# Interface swaps in a minibinder against TsaE

The target was the tRNA threonylcarbamoyladenosine biosynthesis protein TsaE from Bdellovibrionota.

Target sequence: MPSRKSKSTGIRSSRSNAARTCSEDELRAYAGEVVAEIRAAKGPRARMILEGPLGAGKSTFARAALEALGVRREAEGSPTFAIAHEYLSGEGIRVIHADGYRLKGEAELEATGLLESLWDPEAIVLFEWLDLFPETARALEGSGLPVRWIKLGFVEDDAARRTVETTKSG

Starting binder sequence: SVIRALLRLITEIEGLDYLIRKFGVKSERERERALKLLGYIKEILEYRGYDVDVKEEGNDIVVIIVKRER

The predicted pose of the binder on its target:
Amino acid sequence: MPSRKSKSTGIRSSRSNAARTCSEDELRAYAGEVVAEIRAAKGPRARMILEGPLGAGKSTFARAALEALGVRREAEGSPTFAIAHEYLSGEGIRVIHADGYRLKGEAELEATGLLESLWDPEAIVLFEWLDLFPETARALEGSGLPVRWIKLGFVEDDAARRTVETTKSG
Amino acid sequence: SVIRALLRLITEIEGLDYLIRKFGVKSERERERALKLLGYIKEILEYRGYDVDVKEEGNDIVVIIVKRER
């Protein structure tokens, strides 16, 4: 089999769509930037959908986002479902952090009641692993709600850094 | 399921001025979930310039969506 001879070297020039390479501290700061944008927006609250392979920084992003929202670092959150916790932001907004990794498919996700939470325009949602549920992800993309699709990845030959790219719908 | 059918309302109304749909619910728990989700859908669609009316007729939920006049 012939091997591939080149790598992509280009980065699209767009602040909301451009991939970045981040240290862990830079990823935390980036989460704060996304949160600041979400807090400044009027209308329905946003969903932050965290995608990427295991270990790529989804949970690091999520914790930094919770902190930027004014959720205390030691907060446990109230369990709403087996895979989700609910918090209050510093401004009193409901924040739901869910992780779909262990769910077996769309029917099990529906059975959890998390679909209602995903569509709640008054809540901010952080959802890890929604890409495992393509029908739900497509429906959310078409919902008219503000969504930030945050894709995290590894950097070849650099275990300390991650790529991050955000696209928007809504 | 009724839950998934309700989510499709948002995309079904795209490009339309008017939509009516009826959903049969089979249990009180299903009805409670459906009505909660419809409250959210109504709020979302109202931000997008639609008026939404939700009525219960026996075991059915009737949803009427109309594009708002400016």

All structures and binding outcomes were computed predictions, not laboratory measurements.

## The acidic surface around target W119

Given R33P/L37I/Y40K in binder helix 2, the first design was expected to fall far short of the starting binder. No reliable complex was modelled. Originally, binder R33 formed a salt bridge with target E116, while L37 and Y40 lay against target E116 and W119, and Y40 hydrogen-bonded to target D120. Proline removed a charge and may have distorted the helix, but its effect could not be separated from the other swaps.

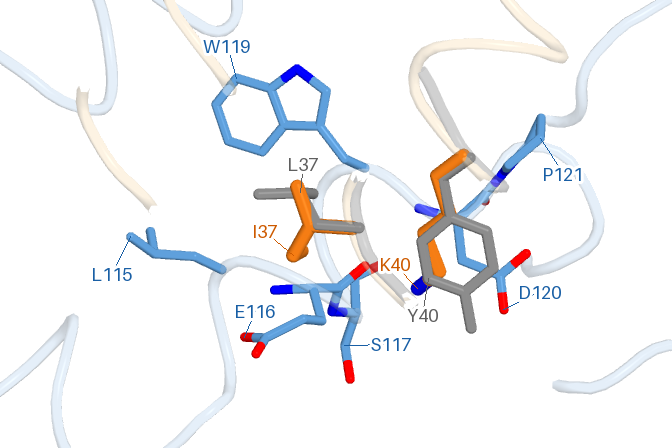
Y40K and L37I overlaid on the earlier pose near target E116, W119 and D120, with old side chains gray, new ones orange and target residues blue. Each close-up shows one of several predicted models, with close polar atoms joined by dashes; the text counts only contacts that most of the models share.

The predicted effect of L7A/E43F was to weaken binding. In binder helix 1, A7 still touched target W119, though alanine offers less nonpolar surface than leucine. In helix 2, F43 kept the contact with target P121 and removed a negative charge beside target E122. Elsewhere, binder R4 lost its contacts with target L115 and T136. These losses may have outweighed new R4 packing on target E110 and a hydrogen bond from binder R48 to the target S143 backbone.

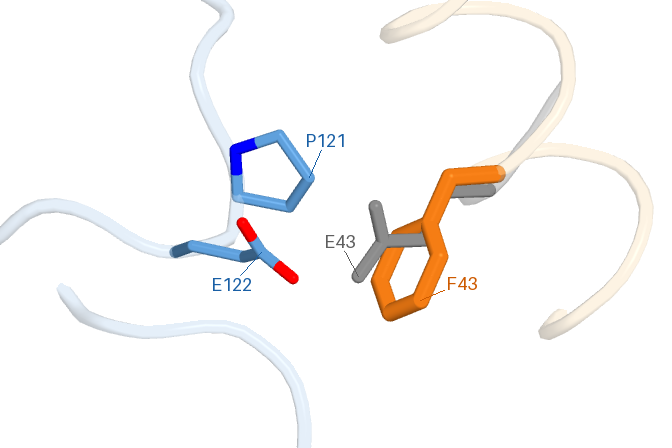
E43F beside target P121 and E122.

With R4E/I44M/Y47N in place, predicted binding fell sharply, and the binder could not be placed with confidence. Binder R4 had formed salt bridges with target E106 and E110, which would probably repel a glutamate. The other swaps altered residues that had rested on target P121 and L145 (binder I44) and target G43 and P44 (binder Y47), so charge reversal was only one possible cause.

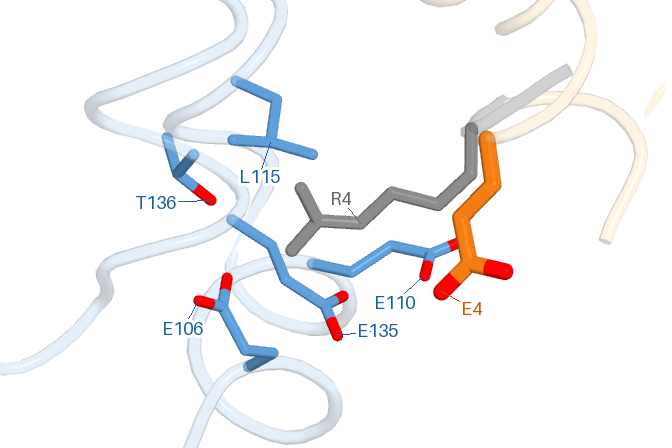
R4E overlaid on the earlier pose near target E106, E110 and T136.

The binder with R33M alone was a far weaker predicted hit than the current lead, still the starting sequence, and had no dependable bound arrangement. Binder R33 had hydrogen-bonded to the target E110 backbone and paired with E116. Methionine is also long and flexible but can make neither interaction, suggesting that arginine's charged tip mattered here.

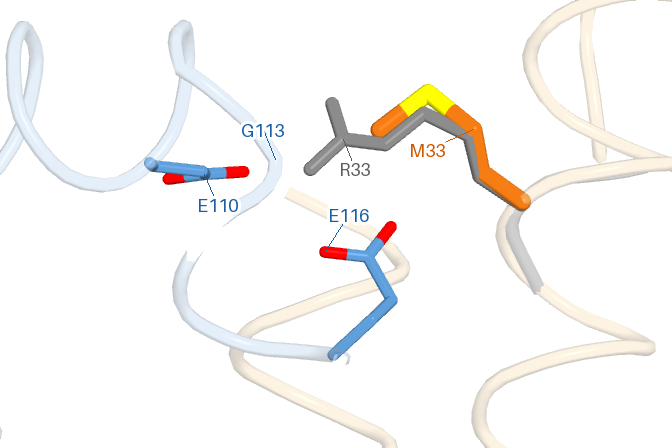
R33M overlaid on the earlier pose near target E110, G113 and E116.

In the Y40N variant, modelled recognition of the target was better. Binder N40 kept contact with target W119, D120 and P121, and exchanged tyrosine's hydrogen bond to D120 for one to the E116 backbone. The compact amide apparently suited this site, even though binder R4 lost contact with target L115 and binder L37 with target W119. This design became the current lead.

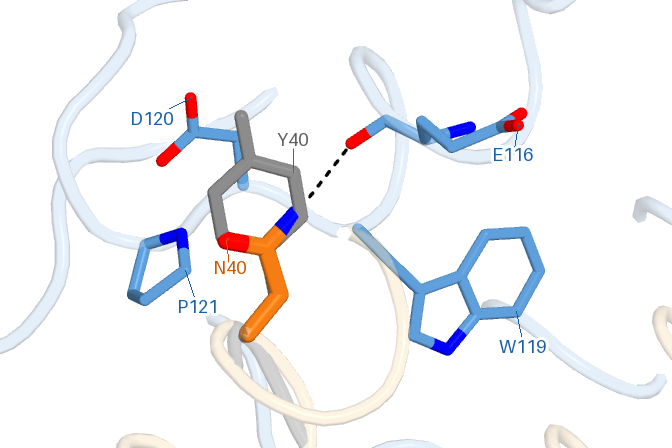
Y40N among target E116, W119, D120 and P121, with the old binder overlaid on the new pose.

## The surface from target W119 to G144

With T11Y/E14W added, the model suggested that the binder bound less well. Binder T11 in helix 1 and E14 in the following loop had only grazed target G142. Y11 hydrogen-bonded to the backbone of target R138 and A139 and lay against A139 and G142, while W14 reached target K5 and T9. The added contacts did not explain the decline.

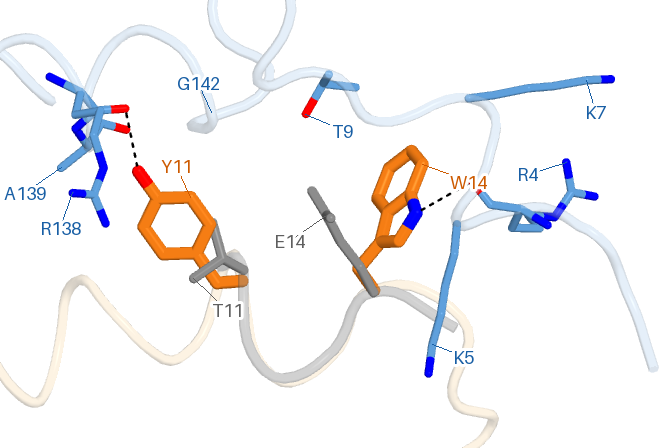
T11Y and E14W near target K5, T9, R138, A139 and G142.

Given L7R, the design was expected to bind far less well than the current lead. No convincing complex emerged. Binder L7 had rested against target W119, and replacing it with a long, charged side chain probably disrupted a hydrophobic contact, despite the acidic residues nearby.

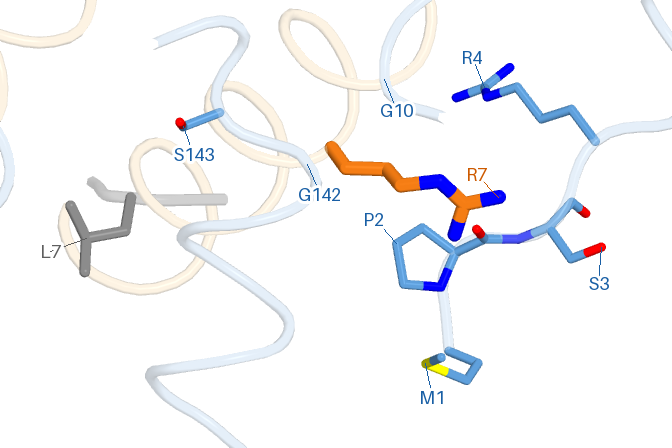
L7R overlaid on the earlier pose, with target M1 to R4, G142 and S143.

The R48Q swap left predicted binding about where it was. Binder R48, in helix 2, had only skimmed target G142, S143 and G144, whereas Q48 hydrogen-bonded to the S143 backbone. The positive charge therefore seemed dispensable, but the new bond brought no clear benefit and the current lead was retained.

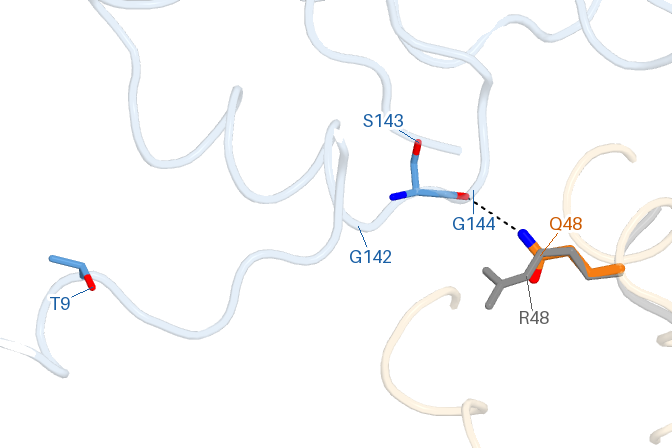
R48Q beside target G142, S143 and G144.

With R48A in place, computed binding dropped steeply, leaving the binder's position uncertain. Arginine's marginal contacts with target G142 to G144 did not account for so large a loss. Since glutamine was tolerated, side-chain length or polarity may have mattered.

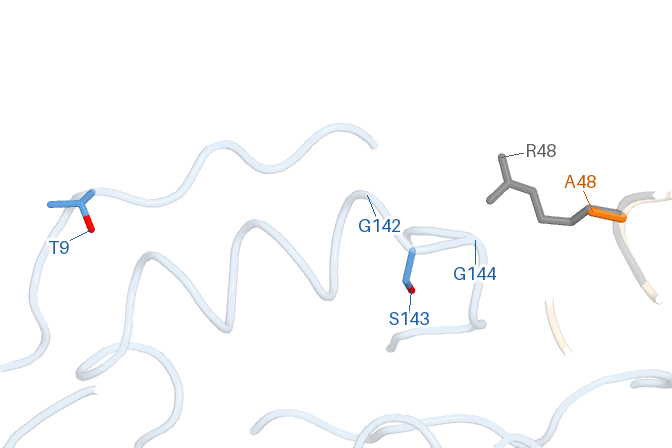
R48A beside target G142, S143 and G144.

The binder with I3T/E14Q/R48Q was predicted to be a much weaker hit than the current lead and lacked a reliable pose. Binder I3, in helix 1, had lain against target E110 and L115, whereas E14 and R48 made only glancing contacts. Because R48Q alone was neutral, the smaller, more polar T3 was a plausible cause, though E14Q or the combination could not be excluded.

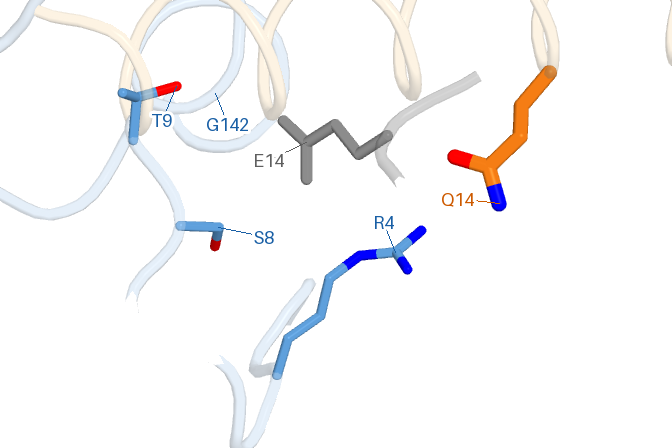
E14Q overlaid on the earlier pose near target S8, T9 and G142.

## Target contacts along binder helices 1 and 2

In the N40F variant, predicted recognition of the target was far poorer. Binder F40 sat against target E116, W119, D120 and P121, as tyrosine had, but its side chain could form no hydrogen bond. Both tyrosine and asparagine had made one, suggesting that covering this acidic patch without a polar partner was costly.

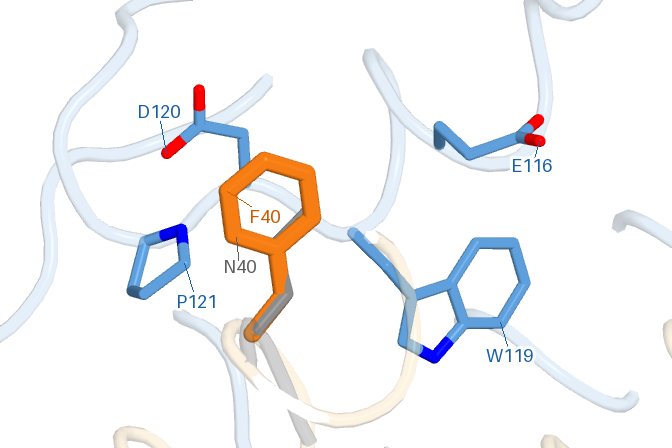
N40F among target E116, W119, D120 and P121.

With R48N, the model pointed to weaker binding. Binder N48 brushed only target G144, losing arginine's light contacts with G142 and S143. Asparagine carries the same amide as glutamine on a shorter chain, so the series was consistent with a need for reach: glutamine sufficed, asparagine fared worse and alanine worst.

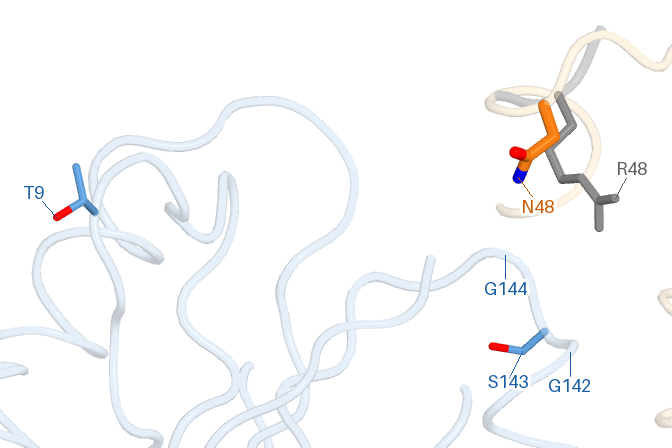
R48N beside target G142, S143 and G144.

Given I3N/I10V/R33K, the design was expected to trail the current lead by a wide margin, and no trustworthy complex was obtained. The swaps put a polar group where binder I3 had met target E110 and L115, and shortened binder I10 beside target S143. K33 preserved the charge facing target E116 but lacked arginine's broad hydrogen-bonding tip. Any of these changes could have contributed.

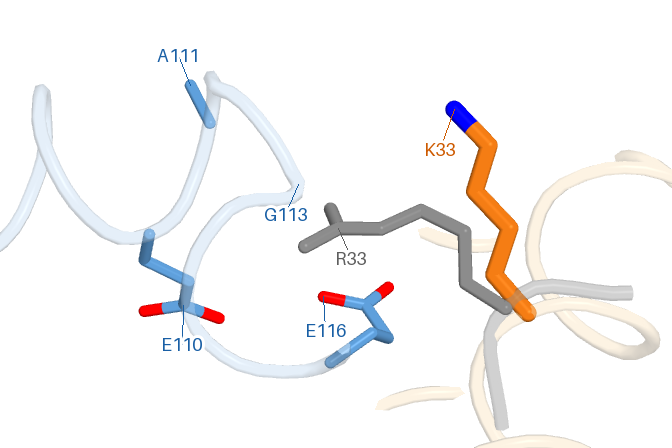
R33K overlaid on the earlier pose near target E110, G113 and E116.

The computed effect of L7K was to weaken binding greatly, with no well-defined placement of the binder. Like arginine, lysine introduced a charge where leucine had met target W119. Together, the two single swaps supported a preference for a nonpolar residue at binder position 7.

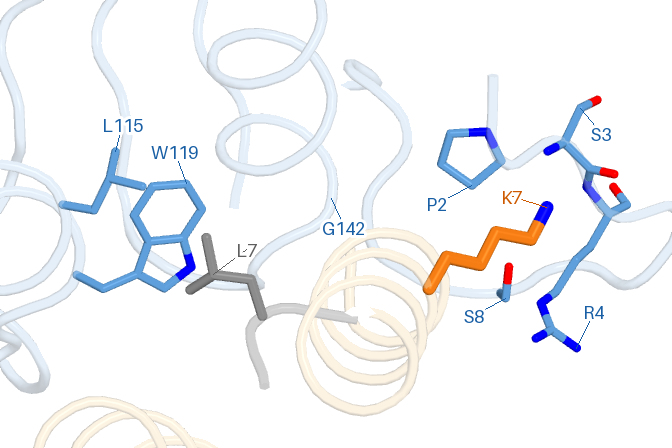
L7K overlaid on the earlier pose, with target L115, W119 and G142.

With R33K/N40R in place, predicted binding fell heavily, and the modelled complex was unreliable. Binder R33 and N40 had hydrogen-bonded to the backbone of target E110 and E116, respectively. Lysine may have reproduced the first bond poorly, and arginine may have been too long for the second. Neither swap was tested alone.

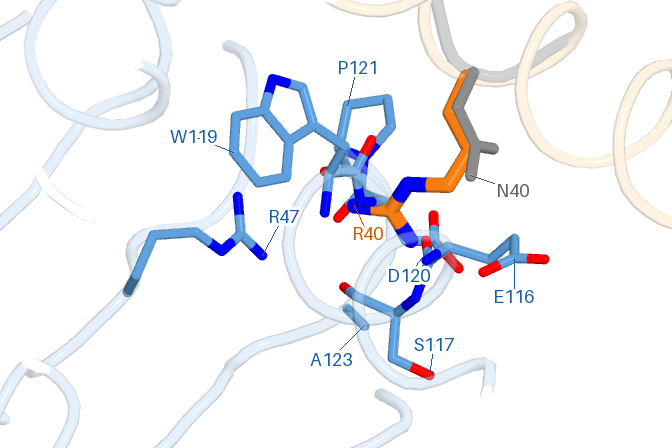
N40R overlaid on the earlier pose near target E116, W119, D120 and P121.

The binder with T11I/E43K was a stronger predicted hit than the current lead. Binder I11, like threonine, only grazed target G142. Binder K43 kept the packing against target P121 and E122 and replaced a like-charge pairing with a salt bridge to E122. That was the more evident explanation, although the swaps were not separated. Both were carried forward.

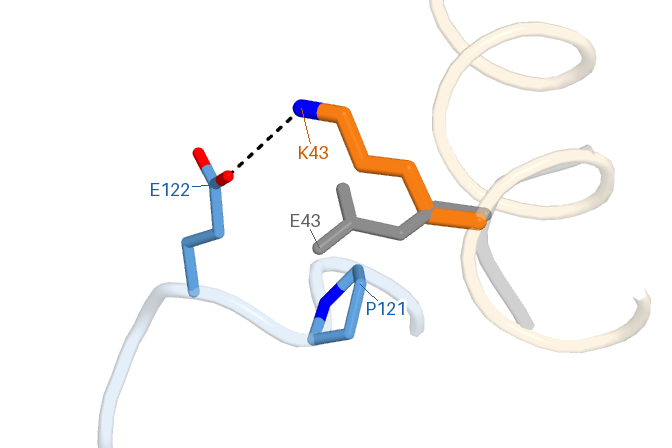
E43K beside target P121 and E122.

In the R4H/R33S variant, modelled recognition was poorer. Binder H4 hydrogen-bonded to target E110 and T136 and touched E135, but lost the salt bridges to E106 and E110. Binder S33 scarcely reached target E116, and binder L37 lost contact with it. Weaker charge pairing probably contributed, though the contacts did not establish why the decline was milder than with R33M.

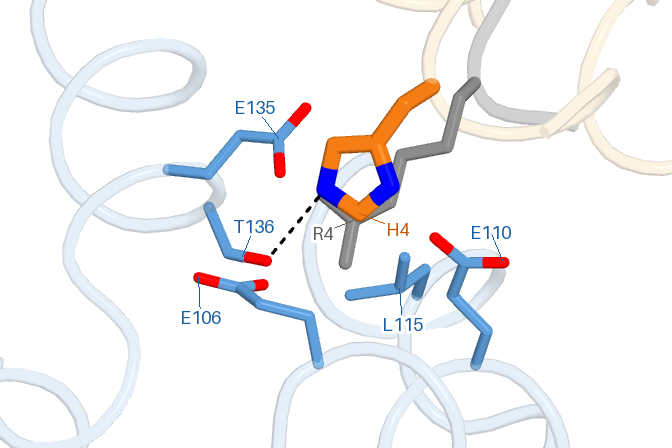
R4H near target E106, E110, E135 and T136.

With I3L/I10P/R48Q, the model indicated better binding, and all three swaps were kept. Binder L3 retained contact with target E110 but not L115, P10 lay against target S143 as isoleucine had, and Q48 lightly touched target S143 and G144. Binder I11 now packed against target G142, and binder I44 against target G144. Proline may have reshaped the end of helix 1 to allow a closer fit, but no single swap could be credited.

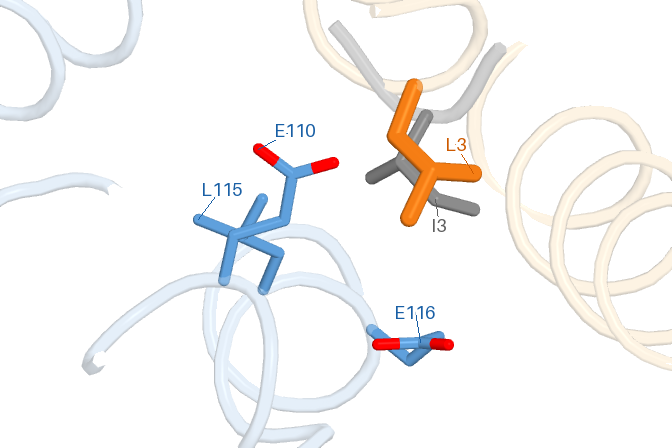
I3L near target E110, L115 and E116.

## The interface as a whole

The best design combined I3L/I10P/T11I/Y40N/E43K/R48Q. It had a confidently modelled interface and was predicted to bind far better than the starting binder.

Final binder sequence: SVLRALLRLPIEIEGLDYLIRKFGVKSERERERALKLLGNIKKILEYQGYDVDVKEEGNDIVVIIVKRER

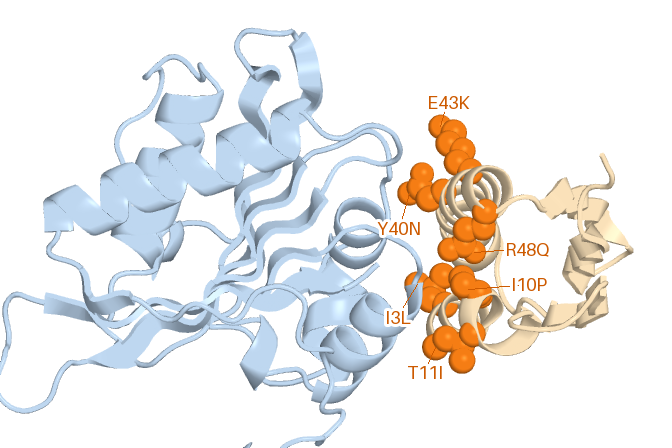
The final complex, with the target pale blue, the binder pale orange and side chains that differ from the start as orange spheres.

The predictions favored a nonpolar center flanked by well-placed positive charges. Leucine at binder position 7 met target L115, W119 and A139, supported by binder L37 on target W119. Binder I44 and Y47 extended the packing to target P121, L145 and P44, though neither was varied alone. Arginine was favored at binder position 4, facing target E106 and E110, and at 33, facing target E116. Lysine at 43 complemented target E122.

Binder position 40 did best with a small amide that hydrogen-bonded to the target backbone, and position 48 with a long polar side chain. Combined swaps also suggested keeping position 3 aliphatic. The predictions disfavored a positive charge at 7, replacement of the arginines at 4 and 33, a purely nonpolar ring at 40, short side chains at 48, and paired bulky aromatics at 11 and 14.